Mutating a nanobody against a DUF5606 domain-containing protein

The surface covered by the nanobody in this study lay on a DUF5606 domain-containing protein from Bacteroidales. It consisted of strands bearing both hydrophobic and polar side chains, together with nearby loops and charged helical residues. Every structure and binding effect described here was predicted by computation, not measured.

Target sequence: MFERILTISGKPGLYRLLSQGRNMFIVEAVDATKKRMPVYNSDKVVMLDDIAIYTDTEEIPLREVFAKIQEKEGGVLPFDMKAATPEELVEYFESVMPDYDRERVYLTHIKKIYAWYNILVENGVVDFTQEEVAEEAAE

Starting nanobody sequence: QVQLVESGGGLVQPGRSLRLSCAASGYISRLHLVAWYRQAPGKQRELVASILSDGVTYYADSVKGRFTISRDNGKNTVYLQMNSLKPEDTAVYYCNVNLNSYWGQGTQVTVSS

The predicted pose of the binder on its target:
Amino acid sequence: MFERILTISGKPGLYRLLSQGRNMFIVEAVDATKKRMPVYNSDKVVMLDDIAIYTDTEEIPLREVFAKIQEKEGGVLPFDMKAATPEELVEYFESVMPDYDRERVYLTHIKKIYAWYNILVENGVVDFTQEEVAEEAAE
Amino acid sequence: QVQLVESGGGLVQPGRSLRLSCAASGYISRLHLVAWYRQAPGKQRELVASILSDGVTYYADSVKGRFTISRDNGKNTVYLQMNSLKPEDTAVYYCNVNLNSYWGQGTQVTVSS
Repeated sequence: MFERILTISGKPGLYRLLSQGRNMFIVEAVDATKKRMPVYNSDKVVMLDDIAIYTDTEEIPLREVFAKIQEKEGGVLPFDMKAATPEELVEYFESVMPDYDRERVYLTHIKKIYAWYNILVENGVVDFTQEEVAEEAAE
Repeated sequence: QVQLVESGGGLVQPGRSLRLSCAASGYISRLHLVAWYRQAPGKQRELVASILSDGVTYYADSVKGRFTISRDNGKNTVYLQMNSLKPEDTAVYYCNVNLNSYWGQGTQVTVSS
């Protein structure tokens, strides 16, 4: 499920890649509407599983950041982003990613990570530890 | 940053086969969707074939039954086996991954007597 999640430049929210067609791909909005729309090679798309977060020593896949949040909270984030101060938002991120690269990762990136996490969890996309689940299933 | 390198193109007679390769260099987390496009002179780039991470494939009607897309996740390599080539398959073939700006430089396929 998470491997199919993407963002489209100029469009709010998240989308799920559903299928392939003639010169386009079909995506579905990750929200209550589940609105379907085409995506063409001229659209600027980023799959979330291609995103990594800079740290002092390495890049950590966004999937692992989400996994850390889910492990700690078990659900949506415990704060209202509109009510939280910039300091509170950064402090929470530090609790999950203590070594994040503060010169490359800004508050705007942190807010986006939080918003995406809540969208995904609220819509049942929670397989952030798919590799670990596969290893457990093999036992 | 990922760089893609297509190879395997060339000049062949109608009815022959070619196998295109797309090799990724640099970091790439996963090949969730790989696609081959082609562009003939004066035409728009068209989707030829694609494969999702779960193995579901798509083929354009003009190549269905003749072309086969495949991938080797262990080497971040994608292939396009092109059988029964026709003059209308003449184009520059491009590899693309994950619907983003990661494009190969293309490989020329020319099918001519």

Residues are numbered sequentially along each chain, not by an antibody scheme, and belong to the nanobody unless marked as the target's. Each variant was made from and compared with the current lead, initially the starting design.

The first variant combined Y27W and L33R in CDR1 with L99E in CDR3. Y27 had only grazed target P61, whereas L33 lay against target L17 and F25, and L99 against target F25 and V45. The mutations were predicted to impair binding severely, and no reliable complex emerged. Placing two charges on a hydrophobic surface was the likely cause.

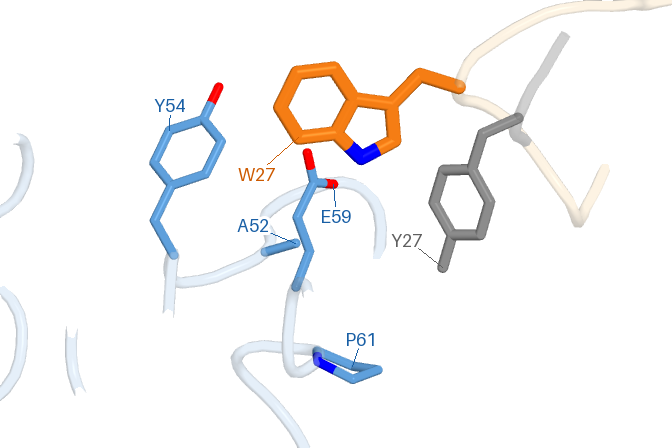
Y27W overlaid on the earlier design's pose near target Y54, E59 and P61, with the old side chain gray, the new one orange and target residues blue. The close-ups each come from a single predicted structure, whose polar contacts are dashed; the discussion ignores those that don't recur across predictions.

L33Y, S50G and N98L came next. L33 had touched target L17 and F25, S50 in CDR2 had hydrogen-bonded to target Q20, and N98 in CDR3 had touched target M47 and hydrogen-bonded to target D50. By the model, this variant was far less likely to bind and could not be placed with confidence. Neither glycine nor leucine can form side-chain hydrogen bonds, which may have contributed.

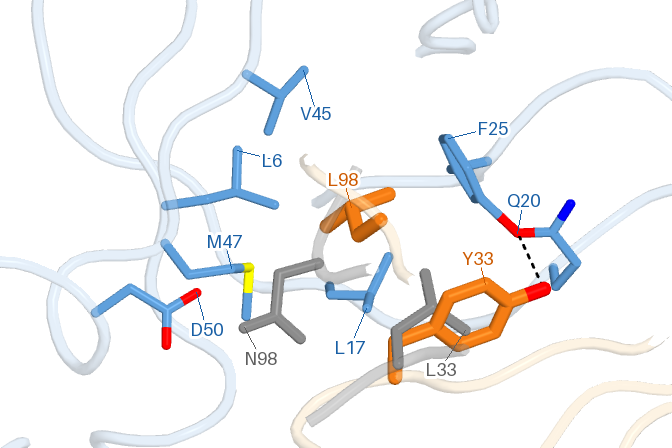
N98L and L33Y with target L17, F25, M47 and D50.

In CDR2, S50F and L52V replaced the serine bonded to target Q20 and a leucine resting on target R4 and Q20. Predicted binding was much impaired, and the docking was uncertain. Phenylalanine may have crowded a small polar site, while valine offered less reach than leucine.

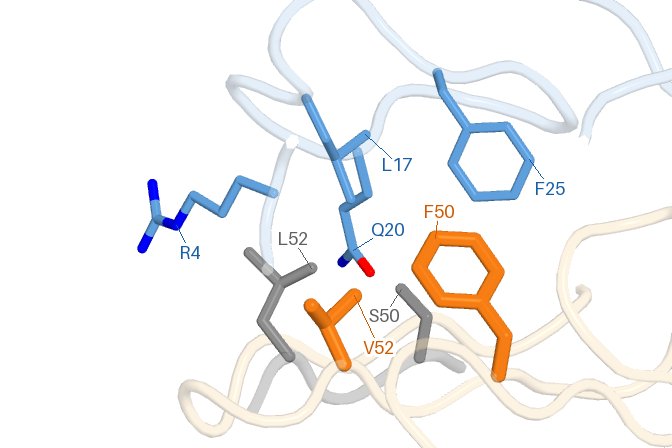
S50F and L52V with target R4, L17, Q20 and F25.

S53G and Y58F each removed a hydroxyl from CDR2. S53 had hydrogen-bonded to target E3, and Y58 had lain over target Q20 and G21. The pair was predicted to improve binding and became the current lead. G53 made no lasting contact, but the nanobody shifted, F58 settled on target S19 and Q20, and new hydrogen bonds joined framework Y37 to target N41 and, through the backbone, S50 to target Q20. This reseating may have outweighed the lost contacts, although neither mutation could be credited alone.

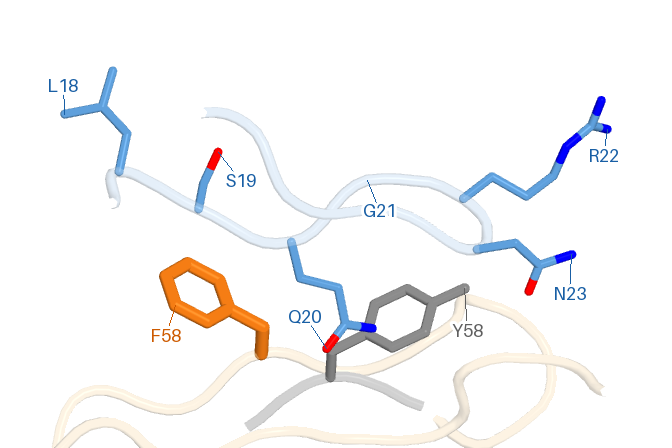
Y58F with target S19, Q20 and G21.

H32L, L52F and N100R altered all three CDRs. H32 had touched target E3 and hydrogen-bonded to target D49, L52 now rested on target L17, and N100 only brushed target N41. The model rated this variant more likely to bind, and all three mutations were kept. L32 contacted target E3, M47, D49 and D50, while F52 spread across target R4, L17, L18, S19 and F25. R100 formed a salt bridge with target D50, and R30 gained one with target D49, though it also approached the like charge of target R63. Broader packing and charge pairing plausibly both helped.

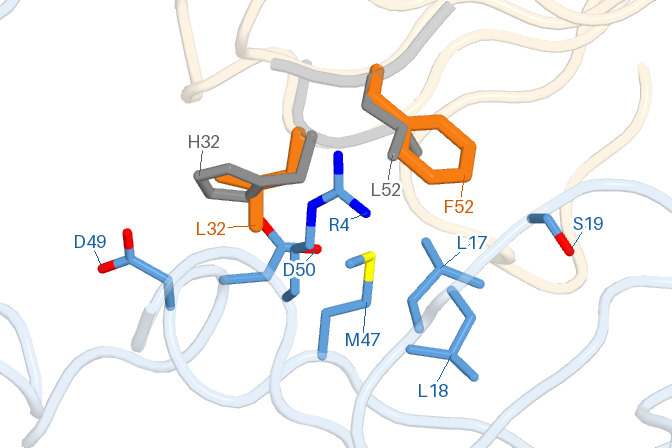
H32L and L52F with target R4, L17, L18, S19, M47, D49 and D50.

L32V, S50A and N98G shortened three side chains. L32 had touched target M47 and its acidic neighbours, and S50 and N98 had hydrogen-bonded to target Q20 and D50, respectively. A large impairment of binding was predicted, with no dependable arrangement of the two chains. The trimming probably sacrificed packing and hydrogen bonds together.

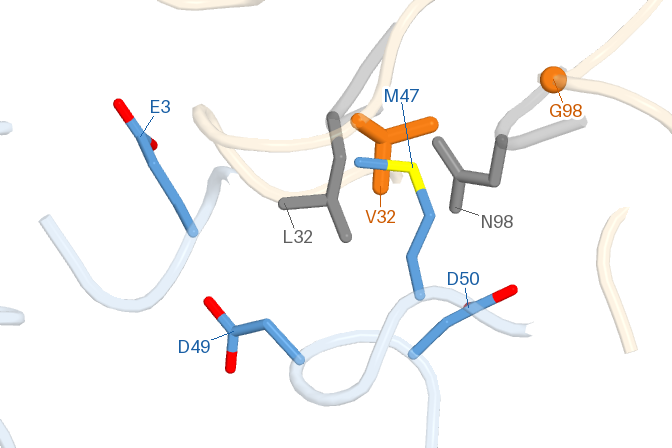
L32V and N98G overlaid on the earlier design's pose, with target E3, M47, D49 and D50.

The next variant carried Y27V, L33I and Y59F. Y27 had no persistent partner, L33 lay on target L17 and F25, and Y59 scarcely reached target Q20. Binding was predicted to improve, making this the current lead. V27 and F59 remained peripheral, but I33 kept the leucine's contacts and added target M47. In addition, A35 met target F25 and L99 met target M47. The branching of isoleucine may have fitted the hydrophobic patch better, though its effect was not isolated.

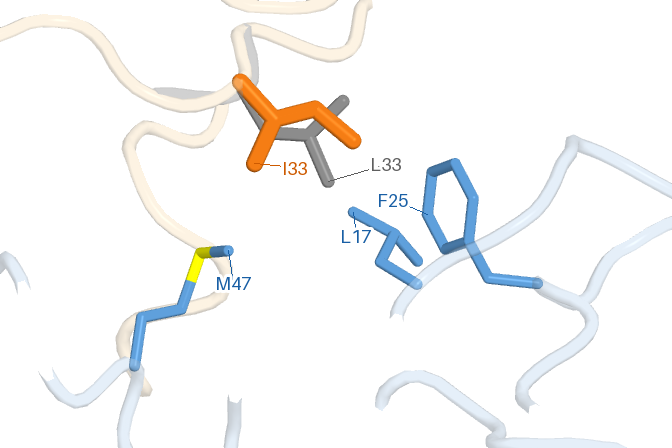
L33I with target L17, F25 and M47.

L32G was then combined with two reversions, F52L and F58Y. L32 had covered target M47, D49 and D50, F52 had spanned target R4, L17 to S19 and F25, and F58 had touched target S19 and Q20. The result was far less likely to bind, by the model. The nanobody moved, G32 made only glancing contacts, and L52 fell short of target S19 and F25. I33 also lost target F25 and M47, suggesting that the smaller side chains had unsettled their neighbour.

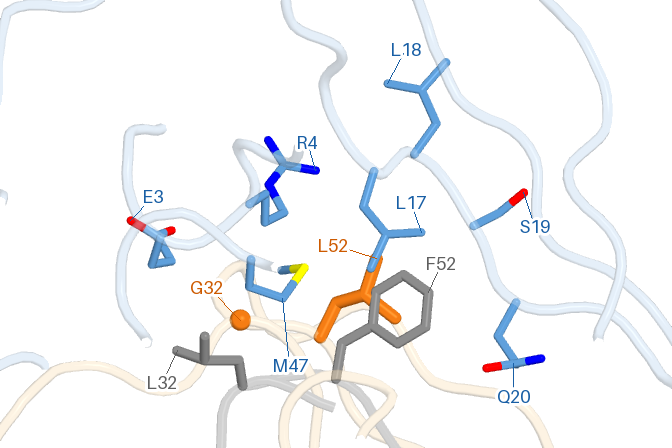
F52L and L32G with target E3, R4, L17, L18 and M47.

I33V and L99Y changed two residues that shared target F25 and M47, with I33 also touching target L17 and L99 target V45. They were predicted to impair binding greatly, and no trustworthy complex was obtained. Valine may have underfilled the patch, and tyrosine may have been too bulky for it.

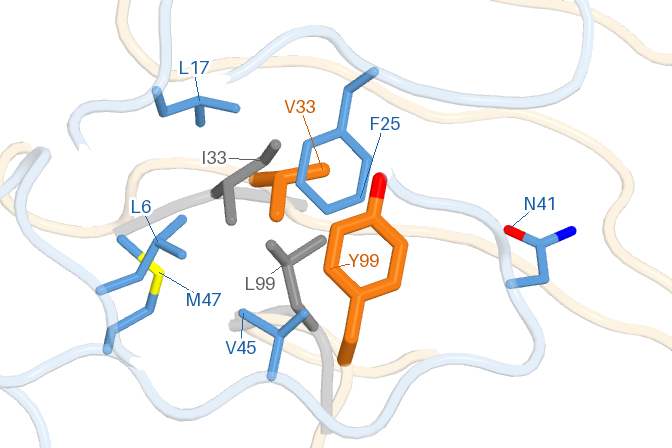
L99Y and I33V with target L17, F25, V45 and M47.

F52I and D54K replaced the ring lying across the target's strands and an aspartate that paired with target R4 while sitting near target E3. Binding became far less likely in the model, which found no convincing orientation. Although lysine removed the like-charge pairing with target E3, it would be expected to repel target R4, and isoleucine lacked the ring's breadth.

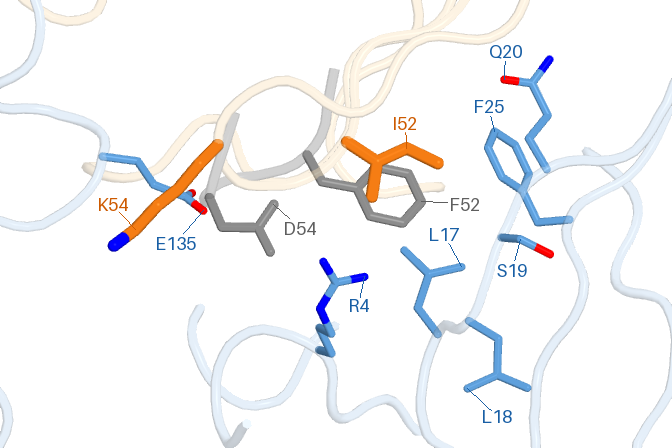
F52I and D54K with target R4, L17, L18, S19 and F25.

Another variant joined L32K to the reversions I33L and F58Y. L32 had contacted target M47, D49 and D50, I33 target L17, F25 and M47, and F58 target S19 and Q20. The prediction was a marked impairment of binding. K32 did form a salt bridge with target D49, but it lay near target R63. In the shifted complex, R30 lost its bridges to target E3 and D49, and L33 did not reach target M47. The new charge pair apparently failed to repay these losses.

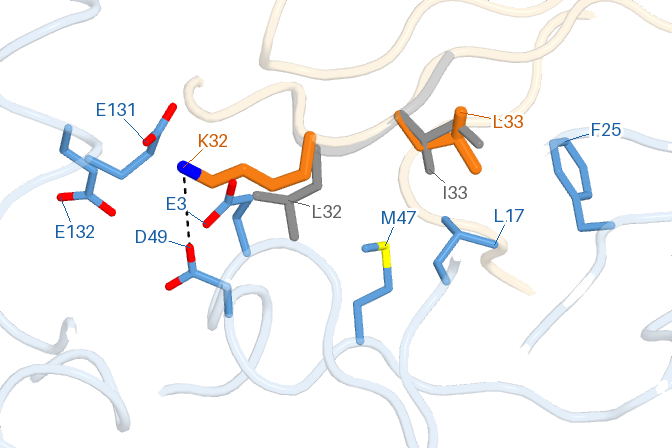
L32K and I33L with target E3, L17, F25, M47 and D49.

R30M, L32Y and F52V replaced the arginine bridging target E3 and D49, the leucine on target M47, D49 and D50, and the ring over the target's strands. This combination was modelled as much less likely to bind, and its placement was unresolved. Losing both salt bridges and aromatic packing was a plausible explanation.

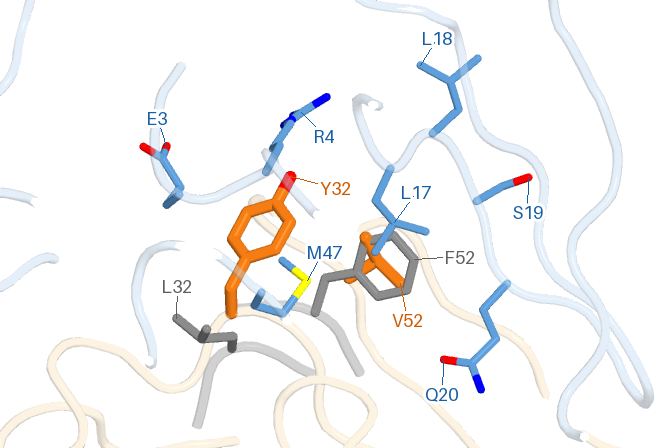
L32Y and F52V with target E3, R4, L17, S19 and M47.

G53N, D54E and R100L were tested together. G53 had only skimmed target E3, whereas D54 and R100 formed salt bridges with target R4 and D50, respectively. Predicted binding was heavily impaired. N53 hydrogen-bonded to target E3 and E54 kept the bridge to target R4, but L100 hardly met target D50. The nanobody also shifted, taking L32 off target M47, D49 and D50. The added hydrogen bond seemed a poor exchange for that side of the interface.

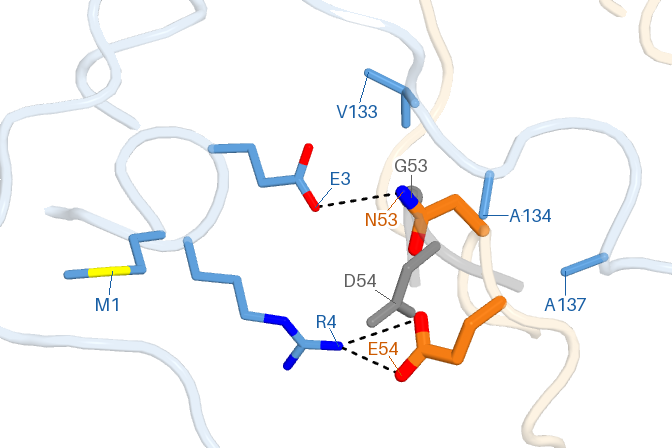
D54E and G53N with target M1, E3 and R4.

L32Y and I33F put aromatic rings where leucine had touched target M47, D49 and D50 and isoleucine had touched target L17, F25 and M47. According to the model, binding was far less likely. F33 retained the same partners, but Y32 kept only target D49, while R30 lost its bridge to target E3 and L99 lost target M47. The rings may have been too large to let the surrounding residues seat properly.

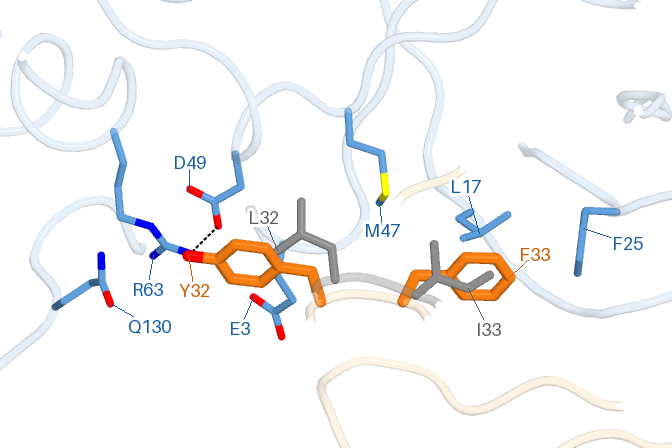
L32Y and I33F with target E3, L17, F25, M47 and D49.

D54S, L99F and R100K altered the salt-bridge partners of target R4 and D50 and the leucine on target F25, V45 and M47. They were predicted to impair binding sharply. No well-defined complex was available to explain this, although serine could not preserve a salt bridge and phenylalanine, like tyrosine earlier, may have fitted position 99 poorly.

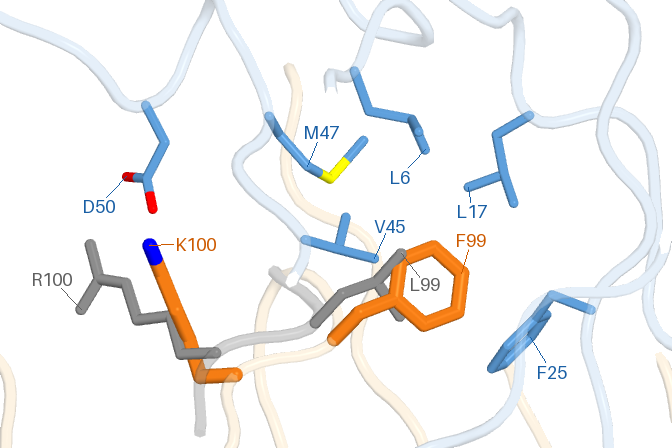
L99F and R100K overlaid on the earlier design's pose, with target F25, V45, M47 and D50.

A35F, F52Q and G53Y changed the alanine against target F25, the ring that also reached that residue, and the glycine beside target E3. The model judged this variant much less likely to bind and gave it no clear position. New rings at two small positions may have caused crowding, while glutamine removed hydrophobic surface.

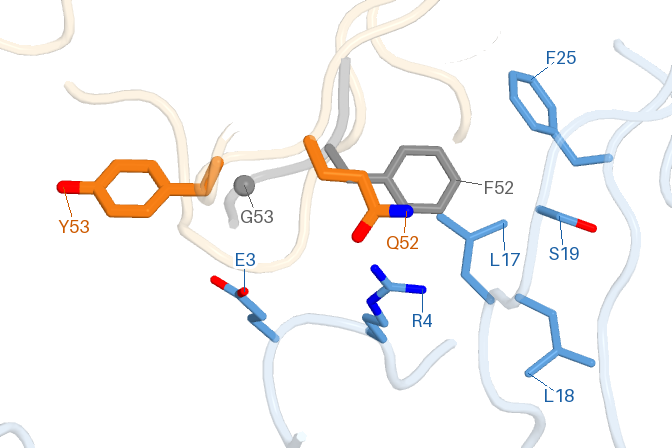
F52Q and G53Y overlaid on the earlier design's pose, with target E3, R4, L17 and F25.

The best design overall was therefore the lead carrying Y27V, H32L, L33I, L52F, S53G, Y58F, Y59F and N100R. By the model, it was far more likely to bind than the starting nanobody, and its interface was predicted with confidence.

Final nanobody sequence: QVQLVESGGGLVQPGRSLRLSCAASGVISRLLIVAWYRQAPGKQRELVASIFGDGVTFFADSVKGRFTISRDNGKNTVYLQMNSLKPEDTAVYYCNVNLRSYWGQGTQVTVSS

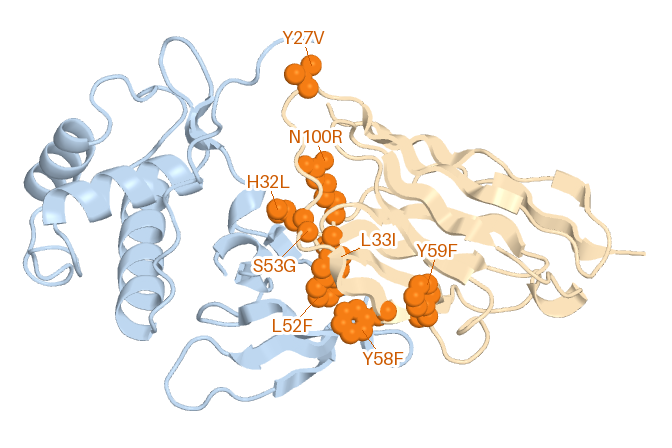
The whole final complex, with the target pale blue, the nanobody pale orange and side chains that differ from the start as orange spheres.

Taken together, the predictions favored close hydrophobic coverage of target L17, F25, V45 and M47, supplied by medium-sized aliphatic residues at nanobody positions 32, 33 and 99, a small alanine at 35 and phenylalanine at 52. Around this patch they favored complementary charges, with R30 facing target E3 and D49, R100 facing target D50, and D54 facing target R4. The small polar residues S50 and N98 provided hydrogen bonds to target Q20 and D50. Glycine at 53 together with phenylalanine at 58 suited CDR2, while framework L47 met target N23 and F25, and Y37 and W103 met target N41.

The predictions disfavored variants that put charges at 32, 33 or 99, replaced those aliphatic residues with rings or shorter side chains, gave up the ring at 52, enlarged 35 or 53, or removed the salt bridges or the hydrogen-bonding side chains at 50 and 98. Because mutations were always made in groups, these preferences were inferred from combinations. On that evidence, an extra polar contact was not worth disturbing the hydrophobic fit or the charge pairs around it.